# Designing a minibinder for a ribosomal protein acetyltransferase

The target was the [ribosomal protein bS18]-alanine N-acetyltransferase of Ignavigranum ruoffiae.

Target sequence: MSEIKLLHLSSQDLSRRQRRQLAKLIEEGFAWSPALIITELASEQTQFIVIEKERKMIAYLSYRQIFDQADLIQIYVRPEWRKQGYGQRLIAALQRIDSIQVIYLEVRVSNRSAINLYQQSAFELRGSRLDYYQQPREDAFIMIWERR

Starting binder sequence: MEVRKFPKKNGDIYITIRIPKPNGIPDRIFYKLDPKGELKLIARVKNGKIVELYAKSIKETLKLFE

Co-folded model of the target and the binder:
Amino acid sequence: MSEIKLLHLSSQDLSRRQRRQLAKLIEEGFAWSPALIITELASEQTQFIVIEKERKMIAYLSYRQIFDQADLIQIYVRPEWRKQGYGQRLIAALQRIDSIQVIYLEVRVSNRSAINLYQQSAFELRGSRLDYYQQPREDAFIMIWERR
Amino acid sequence: MEVRKFPKKNGDIYITIRIPKPNGIPDRIFYKLDPKGELKLIARVKNGKIVELYAKSIKETLKLFE
């Protein structure tokens, strides 16, 4: 029987194993330099929600919270674990944090799978920003979730 | 840019301004607008970190924006 665990972790809570595994997932999912990854994992402001199976990280969500507002920074599910509801579980875990009343995010307009995930998690399109991203140049949607 | 307003009983309006950035880590500016129309800077957040604070404490500032 395999065990799936969802964990809320700050930079201070990360074990050496968890830091290494999380850094690998960030590198897999995003084009961040090693220096930027190290800085983010050391940041006291950045919080992580991770899903582990038998001590192996398979998915994570990173966010920052200021007051009652959260910014969803990254969400990543390893390819072999996609389409099994782990993205929704990460977002639901963020939404269950009682001190968070609103969650903001930006997403490339071409990223249909992420947009669908957010809409299924009750995020709403609130606006767009022209030429927001570079390499390639692309618009962003701004999506928001508000606690009822 | 996203704006939230927090009106208070004494007529002050506390305002947060969120400035999104492509790296997903926005800047924020916190203002007070008094009943006379004067706008005063309360705090500035850059890259998720408070870089200017014109209140006695972060804890007191948090209560203003709830």

All structures and effects on binding described here were computed, not measured.

## The binder's central loop and flanking strands

The first mutant, I25A, shortened a binder loop residue that lay against target R64 and I73. In the prediction, the mutation seemed inconsequential for binding, so the starting design remained the parent sequence, the best so far and the basis for the next mutant. Alanine still reached R64, suggesting that the lost contact with I73 was dispensable.

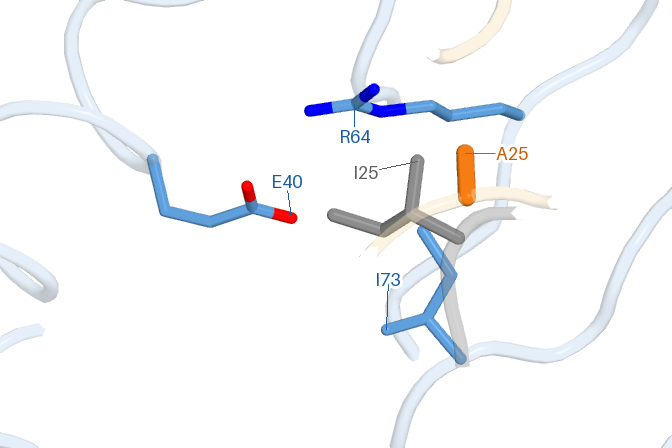
Close-up of I25A with target E40, R64 and I73, showing the old side chain in gray, the new one in orange and target residues in blue. Here and below, any dashes link polar atoms that lie close in one sampled model; some don't hold up in repeat predictions, and the text doesn't count them.

P26Y replaced the neighboring proline, which rested on target D71. Of the two sequences, the parent was by far the better predicted binder. The mutant could not be placed reliably on the target. Proline restricts the backbone, so tyrosine may have loosened the loop or simply been too large.

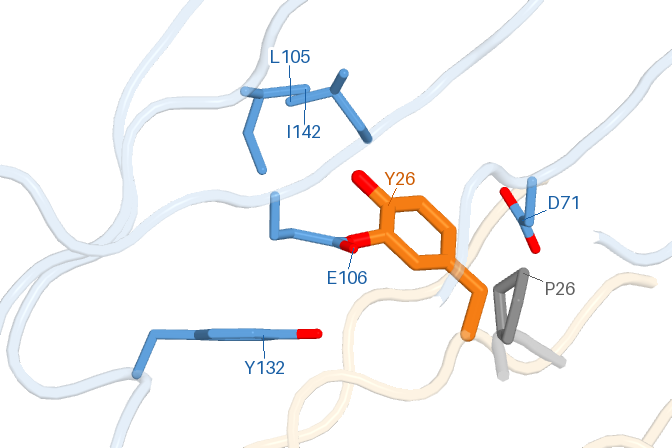
P26Y with target D71, L105, E106, Y132 and I142.

R18H altered an arginine on the second strand that formed salt bridges with target D71 and E106 and leaned on Y104. The change seemed to hurt predicted binding badly, leaving no trustworthy pose. Histidine, shorter and mostly neutral, probably could not span these acidic residues.

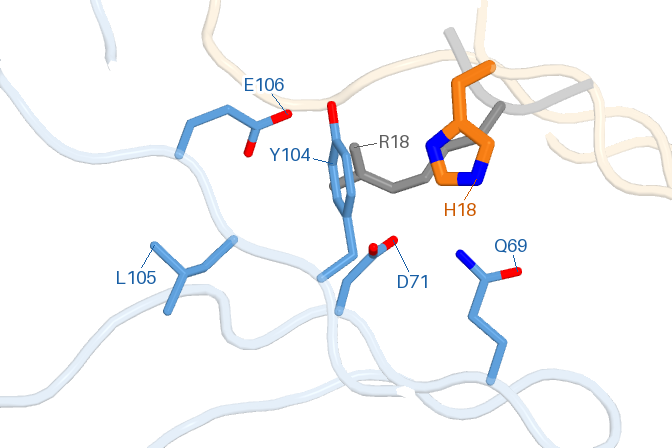
R18H with target Q69, D71, Y104, L105 and E106.

P26R/R28P swapped the proline over target D71 with a third-strand arginine, which paired with that same aspartate and lay along target Q69, hydrogen bonding to it. Our model estimated that the swap greatly diminished binding. No dependable complex emerged. Proline lacks a backbone NH and may have disrupted the strand, although losing P26 could also have been responsible.

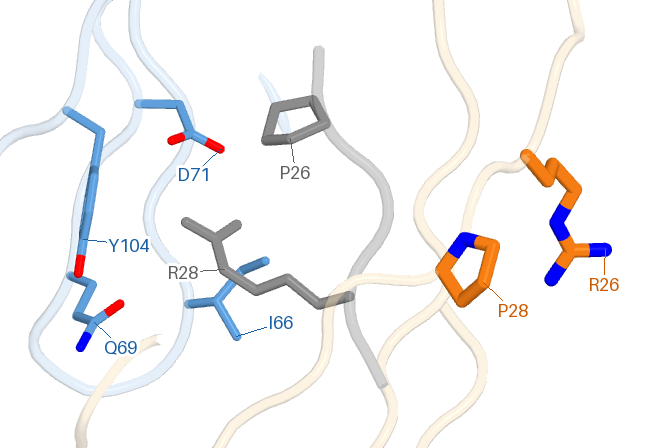
P26R/R28P with target I66, Q69, D71 and Y104.

## Around target F67 and Y132

V45W/F65M changed a fourth-strand valine with no consistent target contact and a helix phenylalanine that grazed target D68. In this binder, the pair boosted predicted binding, and the mutant became the parent sequence. W45 covered target I66 and F67, while M65 brushed F67. Elsewhere, binder F6 met target D68, and binder T16 met target F67. Burying more hydrophobic surface plausibly helped, but neither mutation was tested alone.

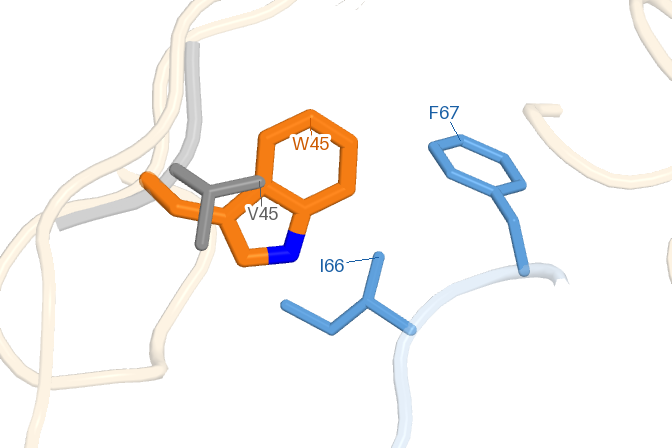
V45W with target I66 and F67.

P22D put an acid in place of a loop proline nestled against target Y132 and Y133. Placed in the parent sequence, it seemed highly unfavorable to predicted binding. The binder's position became uncertain. Proline rings sit well against aromatic side chains, and a charged aspartate likely made a poor substitute.

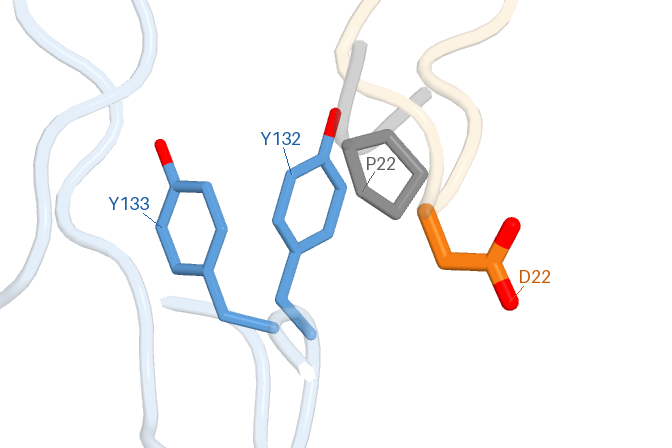
P22D with target Y132 and Y133.

P20D made the same substitution at a loop proline touching target E106 and Y132. Between parent and mutant, the prediction strongly preferred the parent. There was no reliable pose to inspect, but repulsion from E106 or a change in loop shape could explain the loss.

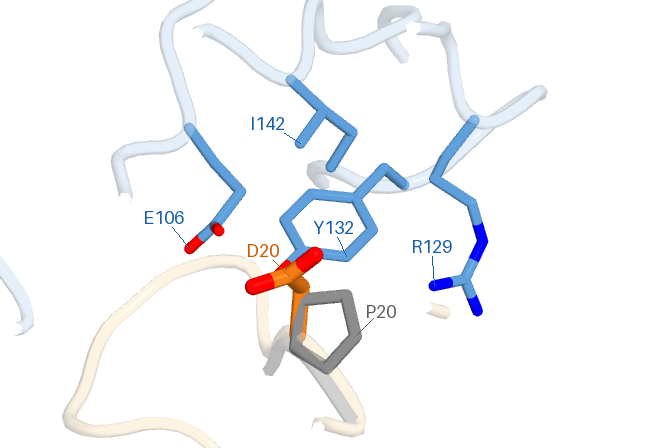
P20D laid onto the parent's pose, with target E106, R129, Y132 and I142.

## The target's stretch from I66 to D71

F6M exchanged the first-strand ring resting on target D68 for a flexible side chain. The change seemed to do essentially nothing to predicted binding and was not kept. M6 only skimmed D68, binder R28 stopped lying against target Q69, and binder E2 approached the similarly charged target E106. The phenylalanine's contact apparently contributed little.

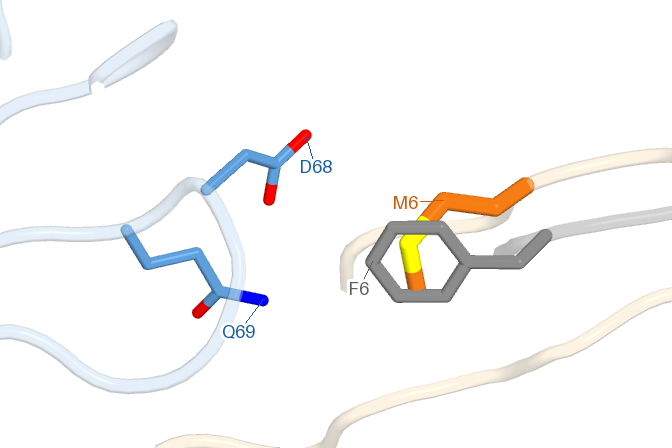
F6M with target D68 and Q69.

R28N shortened the arginine that now touched target I66 as well as bonding with Q69 and D71. Our model estimated that it weakened binding. Asparagine preserved the I66 contact and the Q69 hydrogen bond but lost the D71 salt bridge, a likely cause. Binder R4 and T16 also lost interactions with target Q69, as did binder F6 with target D68.

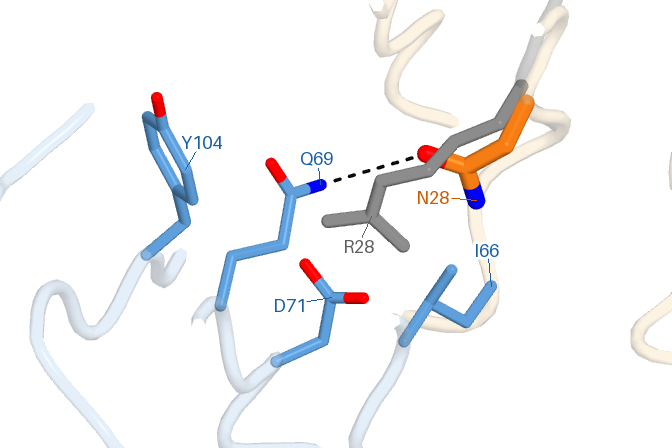
R28N with target I66, Q69, D71 and Y104.

L62F enlarged a helix residue that sat against target F67. In this binder, it improved predicted binding and was carried forward. F62 reached both target I66 and F67, and binder F6 also gained contact with F67. Fuller coverage of this hydrophobic patch presumably outweighed the packing lost by binder T16, I25 and R28 against target F67, I73 and Q69, respectively.

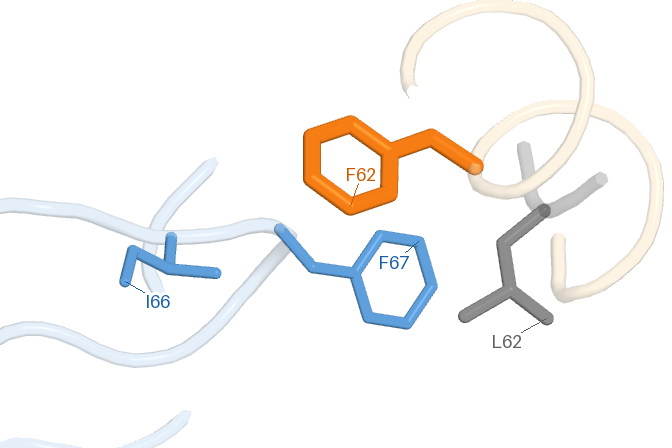
L62F with target I66 and F67.

## The binder's charged side chains and central loop

R4L/W45Y changed a first-strand arginine, which formed a salt bridge with target D68 and touched Q69 and V102, along with the tryptophan on target I66. Introduced into the parent sequence, the pair seemed very unfavorable to modelled binding. L4 lay against target V102 and Y104, and Y45 still met I66. Binder F6 shifted from target F67 and D68 to V102, and binder P20 left target E106. Losing the arginine may have unsettled the strand, but the smaller ring at 45 could have shared the blame.

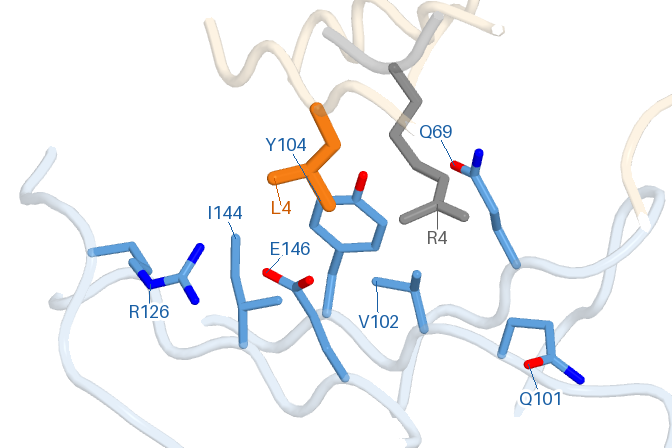
R4L with target Q69, Q101, V102, Y104, R126, I144 and E146.

P20I replaced the loop proline that by then contacted target E106, Y132 and I142. Of the two, the parent sequence was predicted to bind much better. The mutant had no convincing placement. Since both an acidic and a hydrophobic replacement failed, proline's compact shape or backbone constraint probably mattered more than charge alone.

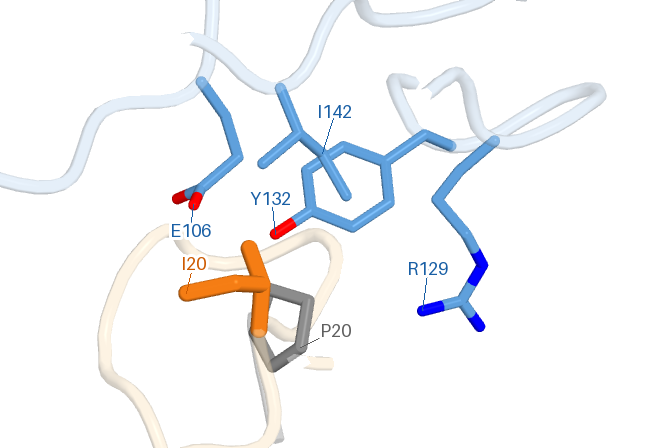
P20I laid onto the parent's pose, with target E106, R129, Y132 and I142.

R28H revisited the arginine linking target I66, Q69 and D71. The change seemed to hurt predicted binding. Histidine stayed against I66 and hydrogen bonded to D71, but gave up the salt bridge and the bond to Q69. Together with R28N, this suggested that hydrogen bonding could not replace arginine's charge and reach.

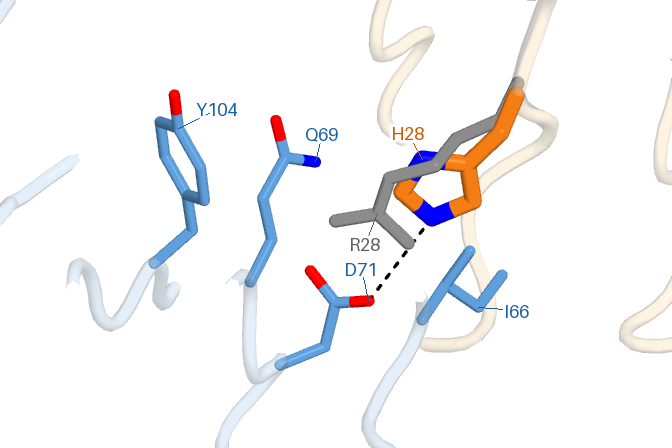
R28H with target I66, Q69, D71 and Y104.

K21A/M65I altered a loop lysine whose backbone hydrogen bonded to target Y132, and the helix methionine on target F67. Our model estimated that the pair reduced binding. Both contacts survived, while binder F6 left target F67 and binder T16 met it, among other shifts. The contacts did not clearly explain the loss or single out either mutation.

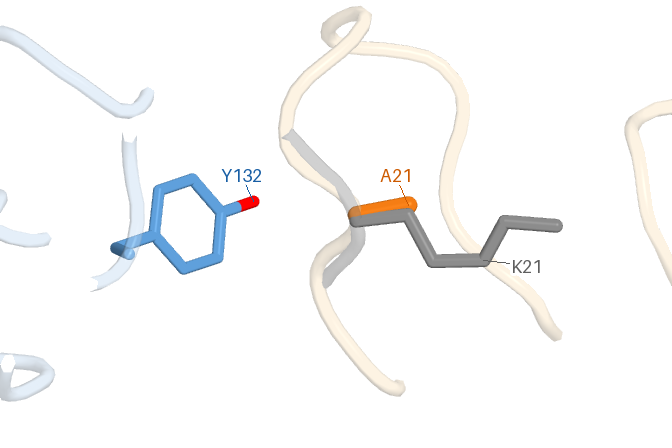
K21A with target Y132.

## The binder's first strand and the contact with target R64

E2Y/R4T replaced the glutamate lying on target Y104 and the arginine that paired with target D68 and touched Q69 and V102. In this binder, the mutations sharply reduced predicted binding. No credible bound arrangement was found. Both mutants lacking R4 fared badly, hinting that it mattered, though each carried another mutation.

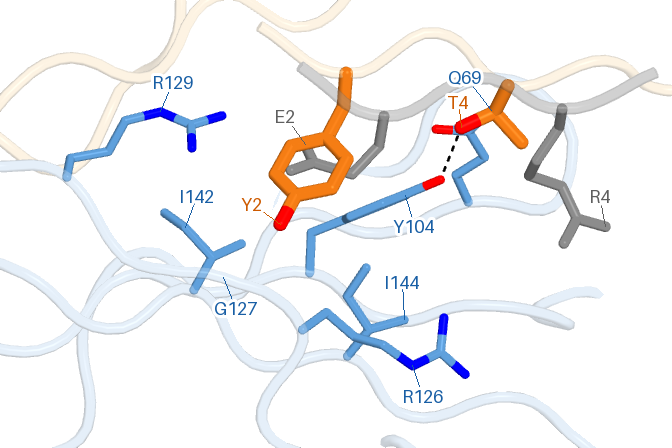
E2Y/R4T with target Q69, Y104, R126, G127, R129, I142 and I144.

F6Y added a hydroxyl to the ring resting against target F67 and D68. In the parent sequence, it seemed favorable to predicted binding, and it was retained. Y6 kept those contacts and hydrogen bonded to target D68 and Q69, although binder R4 lost its salt bridge to D68. Tyrosine probably suited this boundary between hydrophobic and polar surface because it could engage both.

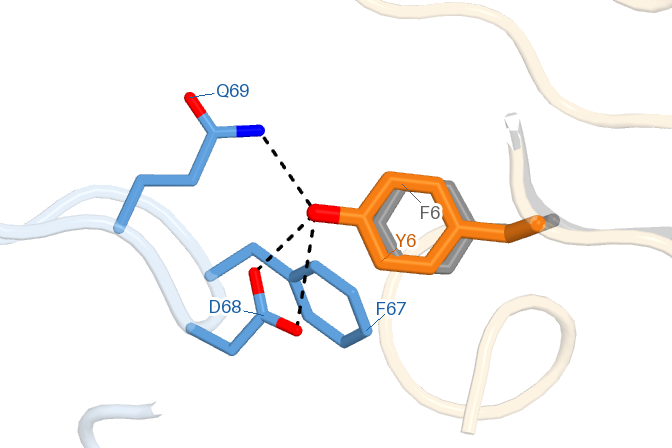
F6Y with target F67, D68 and Q69.

Y6H put a smaller polar ring in place of that tyrosine, which engaged target F67, D68 and Q69. The better predicted binder, by a wide margin, was the parent sequence. H6 retained only the F67 contact and was probably too short to make the hydrogen bonds. That alone did not explain the size of the loss, since phenylalanine and methionine had also lacked them.

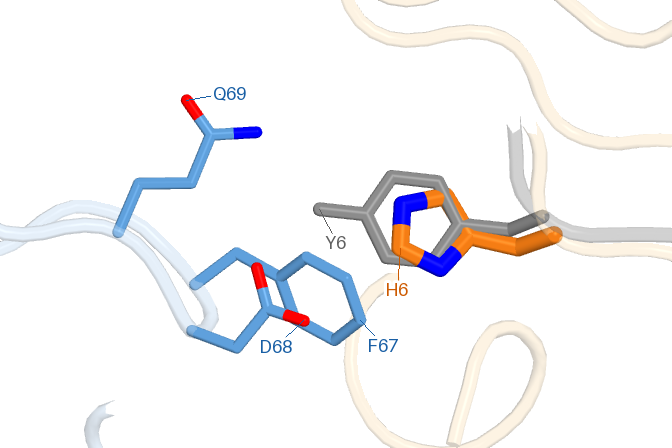
Y6H with target F67, D68 and Q69.

I25T introduced a hydroxyl at the loop residue leaning on target R64. The change seemed to hurt predicted binding severely. Threonine made only glancing contact with R64. Alanine had been tolerated in the starting sequence, so lost bulk was an unlikely explanation; polarity may have been the problem, though the background had also changed.

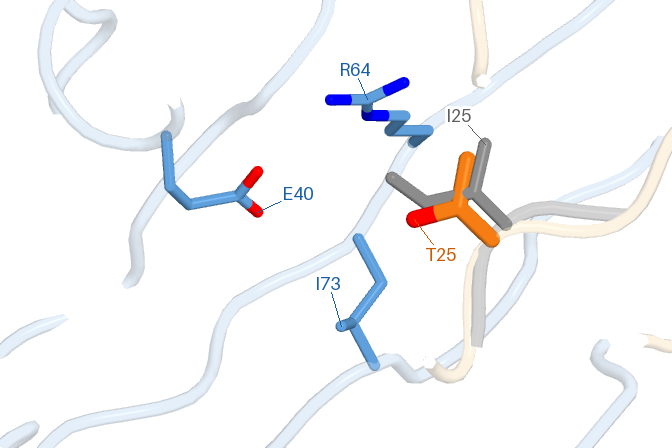
I25T with target E40, R64 and I73.

## The interface as a whole

The best design carried F6Y/V45W/L62F/F65M. It was predicted to bind far better than the starting design, and its interface was modelled with confidence.

Final binder sequence: MEVRKYPKKNGDIYITIRIPKPNGIPDRIFYKLDPKGELKLIARWKNGKIVELYAKSIKETFKLME

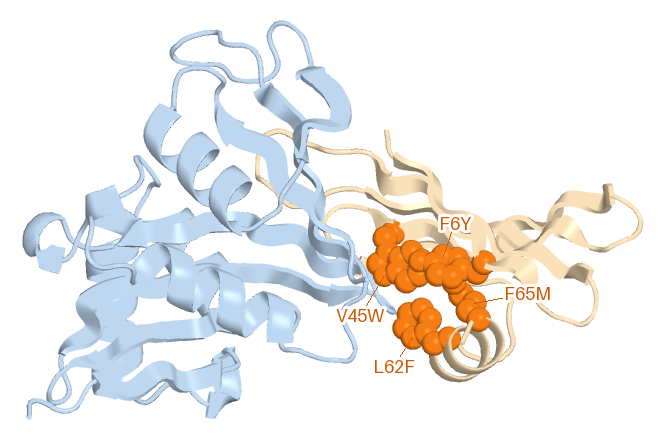
The whole final complex, with the target in pale blue, the binder in pale orange and side chains that differ from the start as orange spheres.

The predictions favored large hydrophobic side chains over target I66 and F67: phenylalanine at binder position 62, with W45 and M65 supported as a pair. At the edge of that patch they favored tyrosine at binder position 6, whose hydroxyl could reach target D68 and Q69.

Facing the target's acidic residues, they favored arginine at binder position 18, for D71 and E106, and at 28, for D71. Binder R4, which ended up paired with target E146, also appeared worth keeping. In the binder loop, they favored prolines at 20 and 22 against target Y132 and at 26 against target D71, with a nonpolar residue at 25 beside target R64.

They argued against replacing those prolines, trading the arginines for shorter side chains, or placing histidine at binder position 6 or threonine at 25.